# Designing a minibinder against a Nitrospira transcriptional regulator

The target is a transcriptional regulator from Nitrospira, or possibly one domain of it.

Target sequence: MPAVKAILVTIIAESSLVPNLKDLVKRAGATGYTIEEVAAGLGTHGHRSGNLESDQTTKMILVVSQPVAHKIFEEIERTLEPLYAITVFRHEVDVLMPRVDN

The binder has 82 residues and starts as: SELSPEERRRRYRRLQRKIARIVIEEIKELAARKRRALGLGDDDDSYVTVTVELTKKQRRQLLEFADELKGENLEGFIRLKR

Computed backbone of the complex, before any changes:
Amino acid sequence: MPAVKAILVTIIAESSLVPNLKDLVKRAGATGYTIEEVAAGLGTHGHRSGNLESDQTTKMILVVSQPVAHKIFEEIERTLEPLYAITVFRHEVDVLMPRVDN
Amino acid sequence: SELSPEERRRRYRRLQRKIARIVIEEIKELAARKRRALGLGDDDDSYVTVTVELTKKQRRQLLEFADELKGENLEGFIRLKR
């Protein structure tokens, strides 16, 4: 079965940005995403009583077309990167099942 | 109460450091998935290359963090673009 090329965009950001990120990716043309809270055990040993809500980190994952990925990168770089703790990266993936086109 | 400029800077650096560690773990998982797709077992010493694209600022920040990831050869394991 032939695979279809798509872009997996991964955004890791302070959890306070989640509403902004939802709006941002929708404006860029994304139709879906997955959101996961990053467990406190990744990277460093923090305890939850010492980690304020503003210190929590969230991962957002999207499978999108190249133009949508480009727009997401541009918007994050322009509007969020200067002000907040955030990282975005992307890589090409093969999708074996047809997805809803973005 | 509001954070001082110094406190905001320390919070920012703490969060960026945490995020950099998370990014590295995500990239390691991509490498592990690629190894499985290629049929490479845990006992295979072959490297795989994972190519990811980052913004210029984020690439710089990740490379600054590399010294703190002793034992992880980021350049020999992961190719960073942009």

The site covers target strands bearing Ile12, Thr57, Lys59, Thr87 and Phe89, along with nearby helices and loops bearing Asp55, Glu81 and Ala85. The binder lays its first helix across this surface, pairs a strand with the target's backbone at Arg90, and brings its second helix up to Glu81. All structures and binding effects here come from computer modelling, not experiment.

## What do T55Y and R82A do in the binder's loops?

Predicted affinity is essentially unchanged. Tyr55 rests against the target's Phe73 and Glu77, as threonine does, but loses the hydrogen bond to target Glu81. Binder Lys57 and Gln58 lose theirs too, while binder Val23 gains contact with target Ile12. Binder position 82 has no lasting contact either way. The starting design is kept.

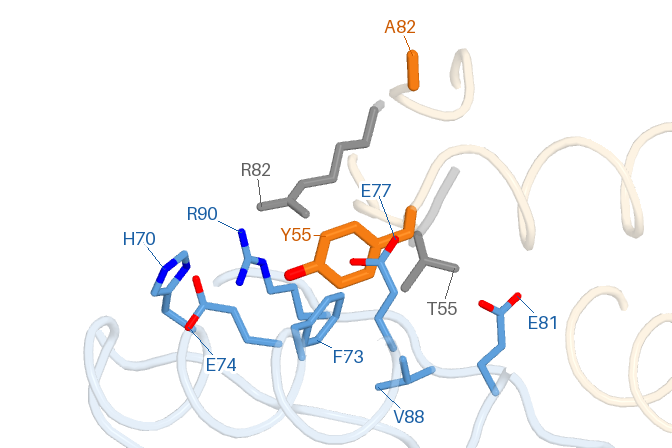
T55Y and R82A near target Phe73, Glu77 and Glu81, with old side chains gray, new ones orange and target residues blue. Each close-up shows one of several predicted models, with close polar atoms joined by dashes; the description keeps to bonds found in a majority of the models.

## How do the conservative substitutions V52I and K57R fare?

The design ranks lower and is set aside. Ile52, in the binder's first strand, touches target Phe89 just as valine does. Arg57, in its second helix, stays against target Glu81 but loses lysine's hydrogen bond to that backbone. This pair alone cannot show which substitution is responsible.

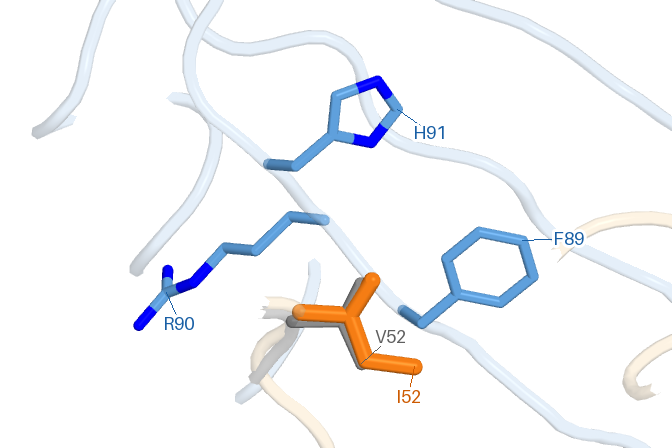
V52I beside target Phe89, Arg90 and His91.

## What happens with I22A and L30I in the first helix?

Predicted affinity increases, making this the best design so far, and both substitutions are carried forward. Binder Ala22 keeps its contact with target Ile12 but no longer reaches Val38. Binder Ile30 still meets target His91 and now also touches Phe89. Extra nonpolar contact with that ring could explain the gain, as could an easier fit for the small, helix-favoring alanine.

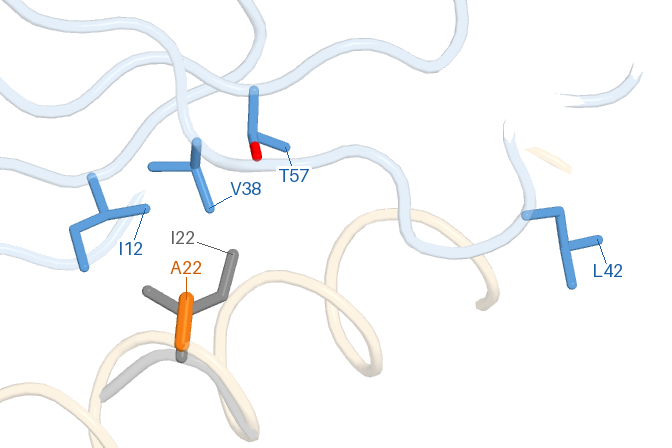
I22A beside target Ile12, Val38 and Thr57.

## What follows from E26K with K57Y?

This design is expected to be a much weaker binder and is dropped. The model cannot place it reliably, so its new contacts are unknown. In the best design so far, binder Glu26 lies against target Phe89 and forms a salt bridge with Lys59. A lysine there would plausibly repel Lys59, though K57Y, beside target Glu81, may also contribute.

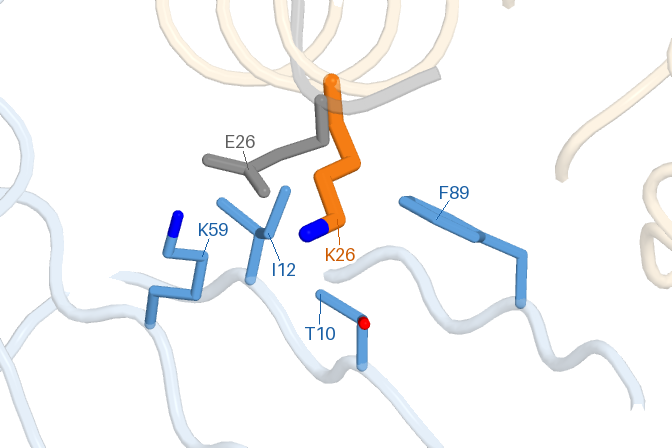
E26K near target Ile12, Lys59 and Phe89.

## What if E53Q and Q58E move a negative charge?

The pair is predicted to destabilize the complex and is not kept. Gln53, in the binder's strand, retains the backbone pairing with target Arg90 but trades a salt bridge for a hydrogen bond. In the second helix, Gln58 hydrogen-bonds to target Glu81 and Thr87. Glu58 loses those bonds and puts a negative charge near Glu81, a likely source of repulsion.

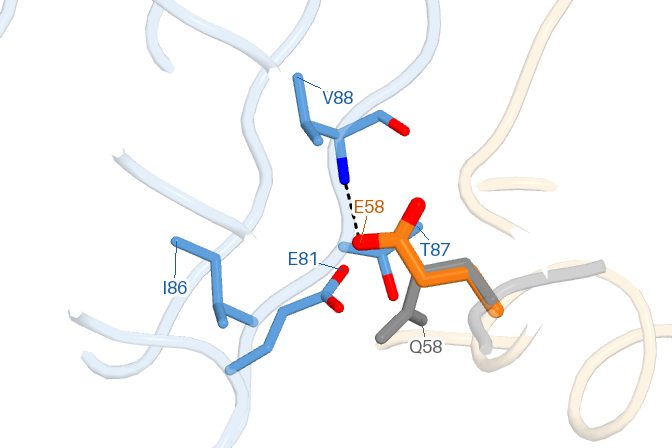
Q58E among target Glu81, Ile86, Thr87 and Val88.

## What does E53L do alone?

The predicted effect is neutral, and Glu53 stays. Leucine gives up the salt bridge to target Arg90 but keeps the packing and backbone hydrogen bond, while binder Gln58 shifts its bonding toward target Val88. The salt bridge thus seems dispensable, which points to Q58E as the likelier problem in the previous design.

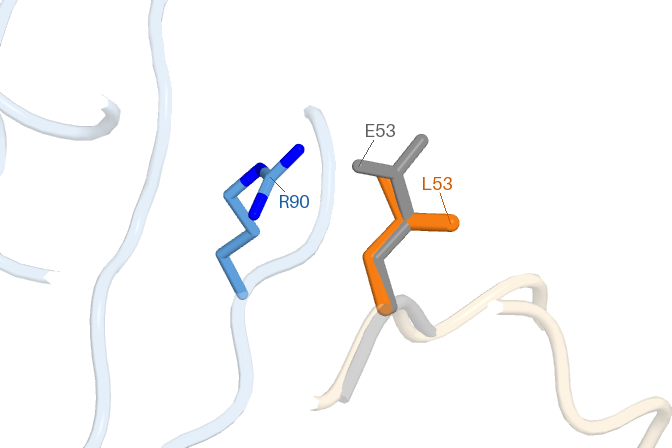
E53L beside target Arg90.

## How does L62F in the second helix fare?

Predicted affinity decreases, so Leu62 remains. Neither side chain touches the target consistently. Elsewhere, binder Gln58 stops packing against target Glu81, and binder Lys81 meets target Phe73. The larger ring may disturb the binder's own packing, but the contacts offer no clear explanation.

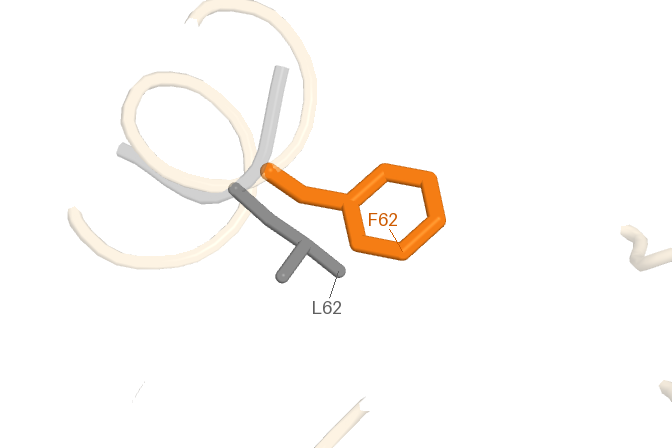
L62F, with no target residue near enough to show.

## What comes of I19F with E26K?

The design ranks far lower and is discarded, with no trustworthy bound structure to inspect. Binder Ile19, in the first helix, sits among target Ile12, Ala13, Thr57 and Ala85, where a rigid ring may not fit. Both designs carrying E26K fall steeply, which casts suspicion on the charge reversal without isolating it.

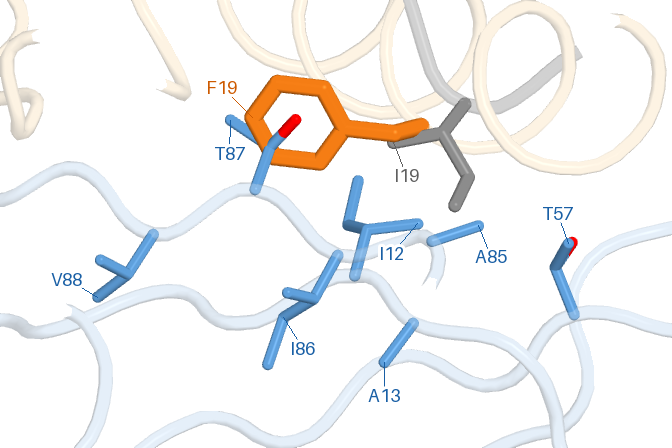
I19F laid onto the earlier design's pose, among target Ile12, Ala13, Thr57 and Ala85.

## What about R11Q with I19Y, both in the first helix?

The predicted effect is strongly negative, and neither is kept. Binder Gln11 loses arginine's salt bridge to target Glu14 and its hydrogen bond to the Ser54 backbone. Binder Tyr19 leaves target Thr57, reaching Ile86 and the Glu14 backbone instead. Binder Arg14 and Leu15 also lose contact with target Asp55. The bulky ring may displace the helix, the missing charge may loosen it, or both.

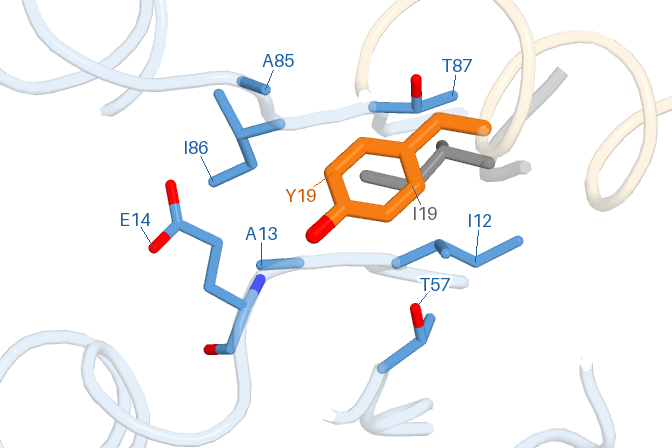
I19Y among target Ile12, Ala13, Glu14 and Ile86.

## What happens when L15A and K18A trim the first helix?

Predicted affinity decreases sharply, so both original residues stay. Binder Leu15 packs against target Glu14, Asp55 and Ala85, whereas alanine only grazes Glu14 and Ala85. Binder position 18 makes faint contact before and after. Binder Arg11 also loses its bonds, and Ile19 parts from target Thr57. Leucine's lost bulk is the likelier cause, although it is not tested alone.

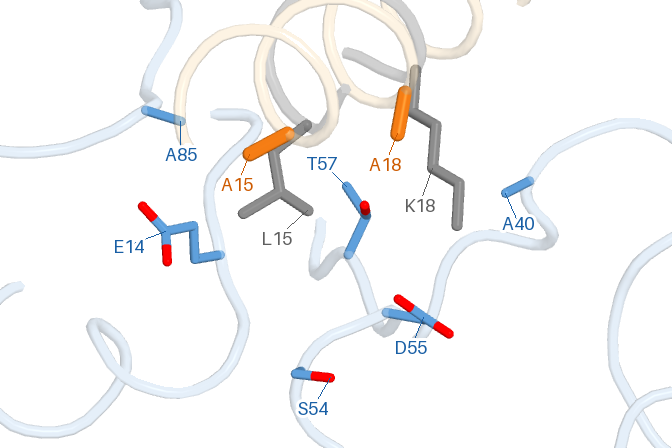
L15A and K18A near target Glu14, Asp55, Thr57 and Ala85.

## How do R11H and Y12M compare?

The design is expected to be a weaker binder and is passed over. Binder Met12 covers target Tyr84 and Ala85, as tyrosine does. Binder His11, shorter than arginine and mostly uncharged, keeps no hold on target Glu14 or Ser54. Both designs that replace Arg11 rank lower, consistent with a need for its reach and charge, though each includes another substitution.

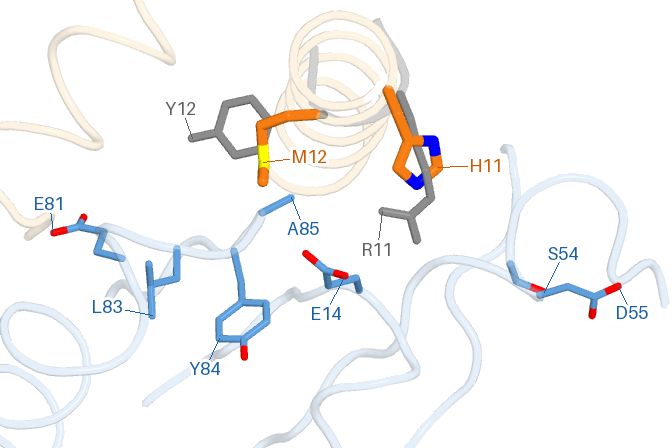
R11H and Y12M near target Glu14, Ser54, Tyr84 and Ala85.

## What does I27Q do in the first helix?

It is predicted to destabilize the complex greatly, and Ile27 is retained. The isoleucine lies against target Phe89, while the glutamine design has no dependable modelled position. A polar amide probably suits this hydrophobic patch poorly, and it may also unsettle the binder's fold.

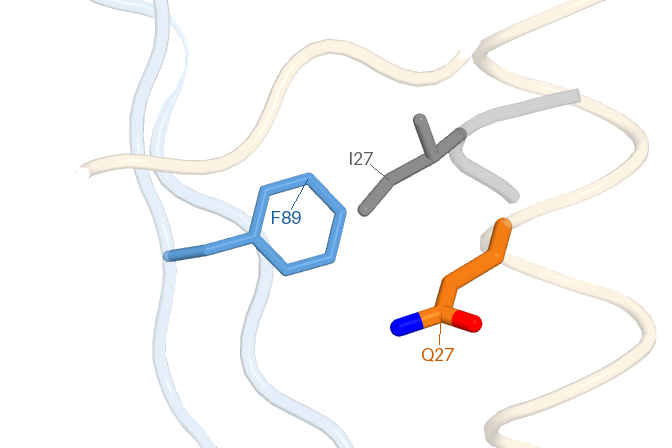
I27Q laid onto the earlier design's pose, beside target Phe89.

## What is the effect of Q58S in the second helix?

The design ranks higher and becomes the best design so far, so Ser58 is carried forward. Like glutamine, serine hydrogen-bonds to target Glu81 and touches Thr87, but its backbone partner is Val88 rather than Ile86. Binder Ile19 gains contact with target Thr87, and Val23 with target Ile12. A smaller, uncharged hydrogen-bonding group may let the binder settle more closely.

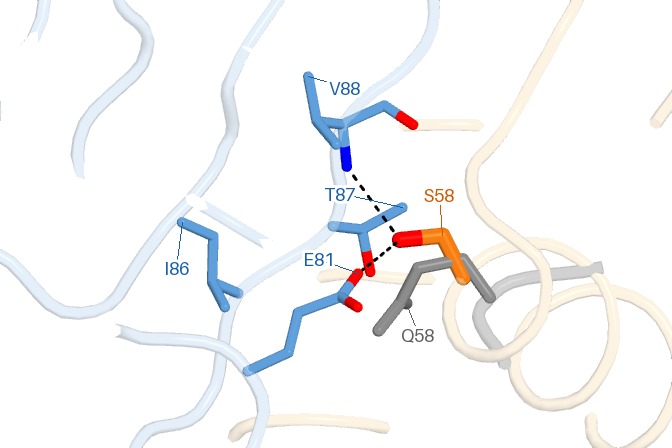
Q58S among target Glu81, Ile86, Thr87 and Val88.

## What do L63R and E75L contribute?

Predicted affinity holds steady, and neither is adopted. Binder position 63, in the second helix, and position 75, in a loop, make no persistent contact with the target before or after. That probably explains why such different chemistry matters so little.

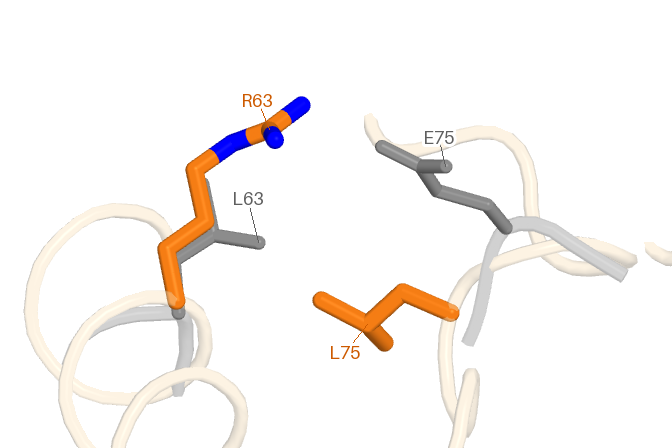
L63R and E75L, with no target residue within drawing range.

## How does E53L behave alongside K57R?

The design ranks level with the best design so far, which stands. Binder Leu53 again keeps the backbone pairing with target Arg90 without the salt bridge. Binder Arg57 touches target Glu81 without bonding to its backbone. Neither lost interaction appears essential.

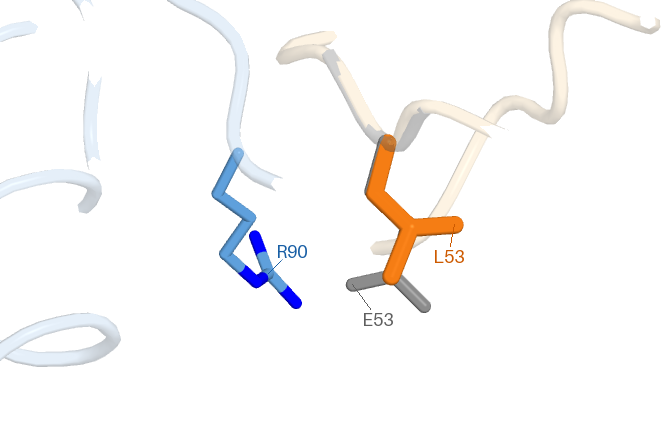
E53L against target Arg90.

## And K57R by itself?

The predicted effect is negligible, and Lys57 stays. Arginine loses the backbone hydrogen bond but remains a long, positive side chain against target Glu81. This suggests V52I was behind the earlier decrease, although the surrounding design has since changed and the contacts give no reason for it.

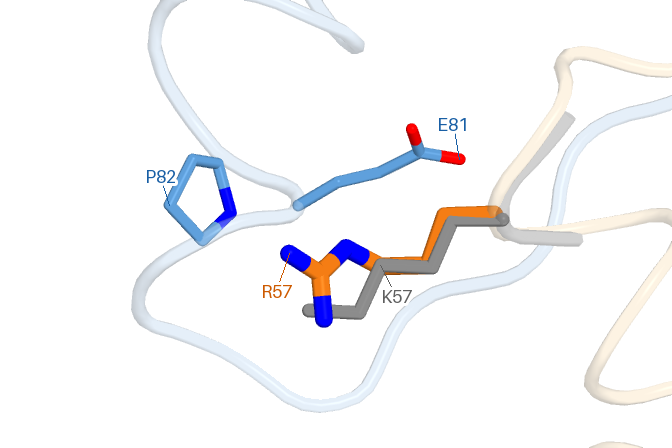
K57R beside target Glu81 and Pro82.

## What happens when K81F joins K57R?

The design is expected to bind about equally well and is not taken up. Position 81, in the binder's second strand, has no regular target contact as lysine or phenylalanine, and Arg57 behaves as before. Binder Gln16 trades contact with target Ala85 for a hydrogen bond to Thr87, with no evident net effect.

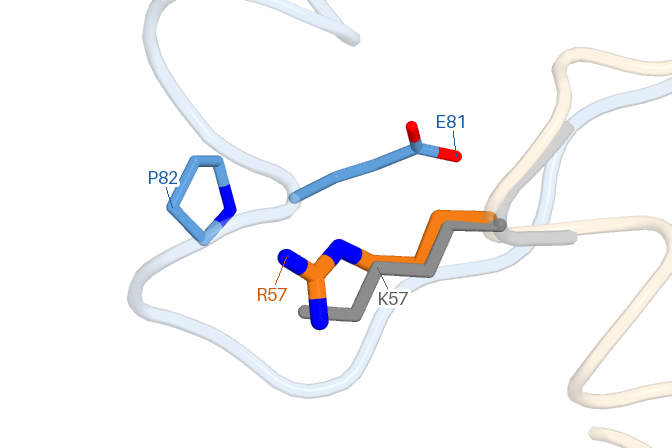
K57R next to target Glu81 and Pro82.

## What does L54F do with K57R?

Predicted affinity stays about the same, and the pair is left out. Phe54, in the binder's first strand, keeps leucine's contact with target Phe89 and adds Thr87, while Arg57 again touches target Glu81. However, binder Ile19 loses Thr87 and Ile30 loses Phe89. The ring seems to redistribute packing rather than add to it.

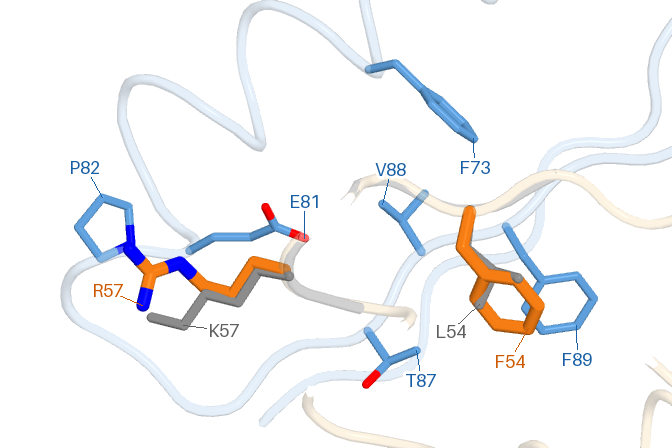
L54F and K57R near target Glu81, Thr87 and Phe89.

## Which design is best overall?

The design carrying I22A, L30I and Q58S ranks far higher than the start, and its interface is predicted with confidence.

Final sequence: SELSPEERRRRYRRLQRKIARAVIEEIKEIAARKRRALGLGDDDDSYVTVTVELTKKSRRQLLEFADELKGENLEGFIRLKR

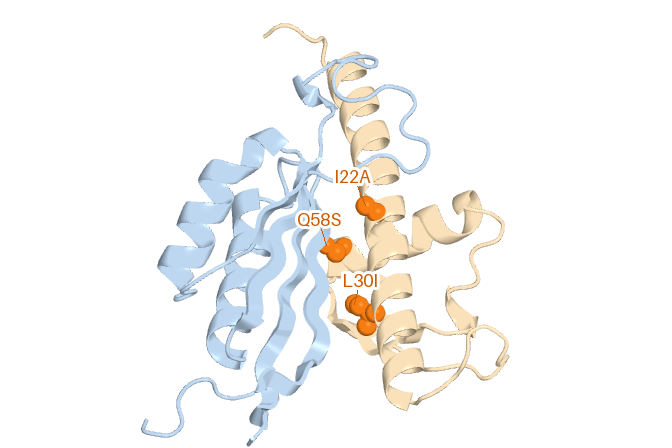
The final complex, with the target pale blue, the binder pale orange and the side chains that differ from the start as orange spheres.

## What does this target want from a binder?

The predictions favor a nonpolar helix face over target Ile12, Ala85, Thr87 and Phe89, built from binder Leu15, Ile19, Val23 and Ile27. Alanine at binder position 22 and isoleucine at 30 are favored as a pair. Complementary charges flank this face: binder Arg11 and Arg14 meet target Glu14 and Asp55, and binder Glu26 meets target Lys59.

The binder's strand pairs with target Arg90 through its backbone, so position 53 tolerates leucine as well as glutamate. Near target Glu81, the predictions favor a small, neutral hydrogen-bonding residue at binder position 58 and accept lysine or arginine at 57.

The clearest things to avoid are glutamine at binder position 27 and phenylalanine at 62, each tested alone. Paired substitutions also caution against aromatic rings at 19, lysine at 26, glutamate at 58, isoleucine at 52, and shortening Leu15 or replacing Arg11.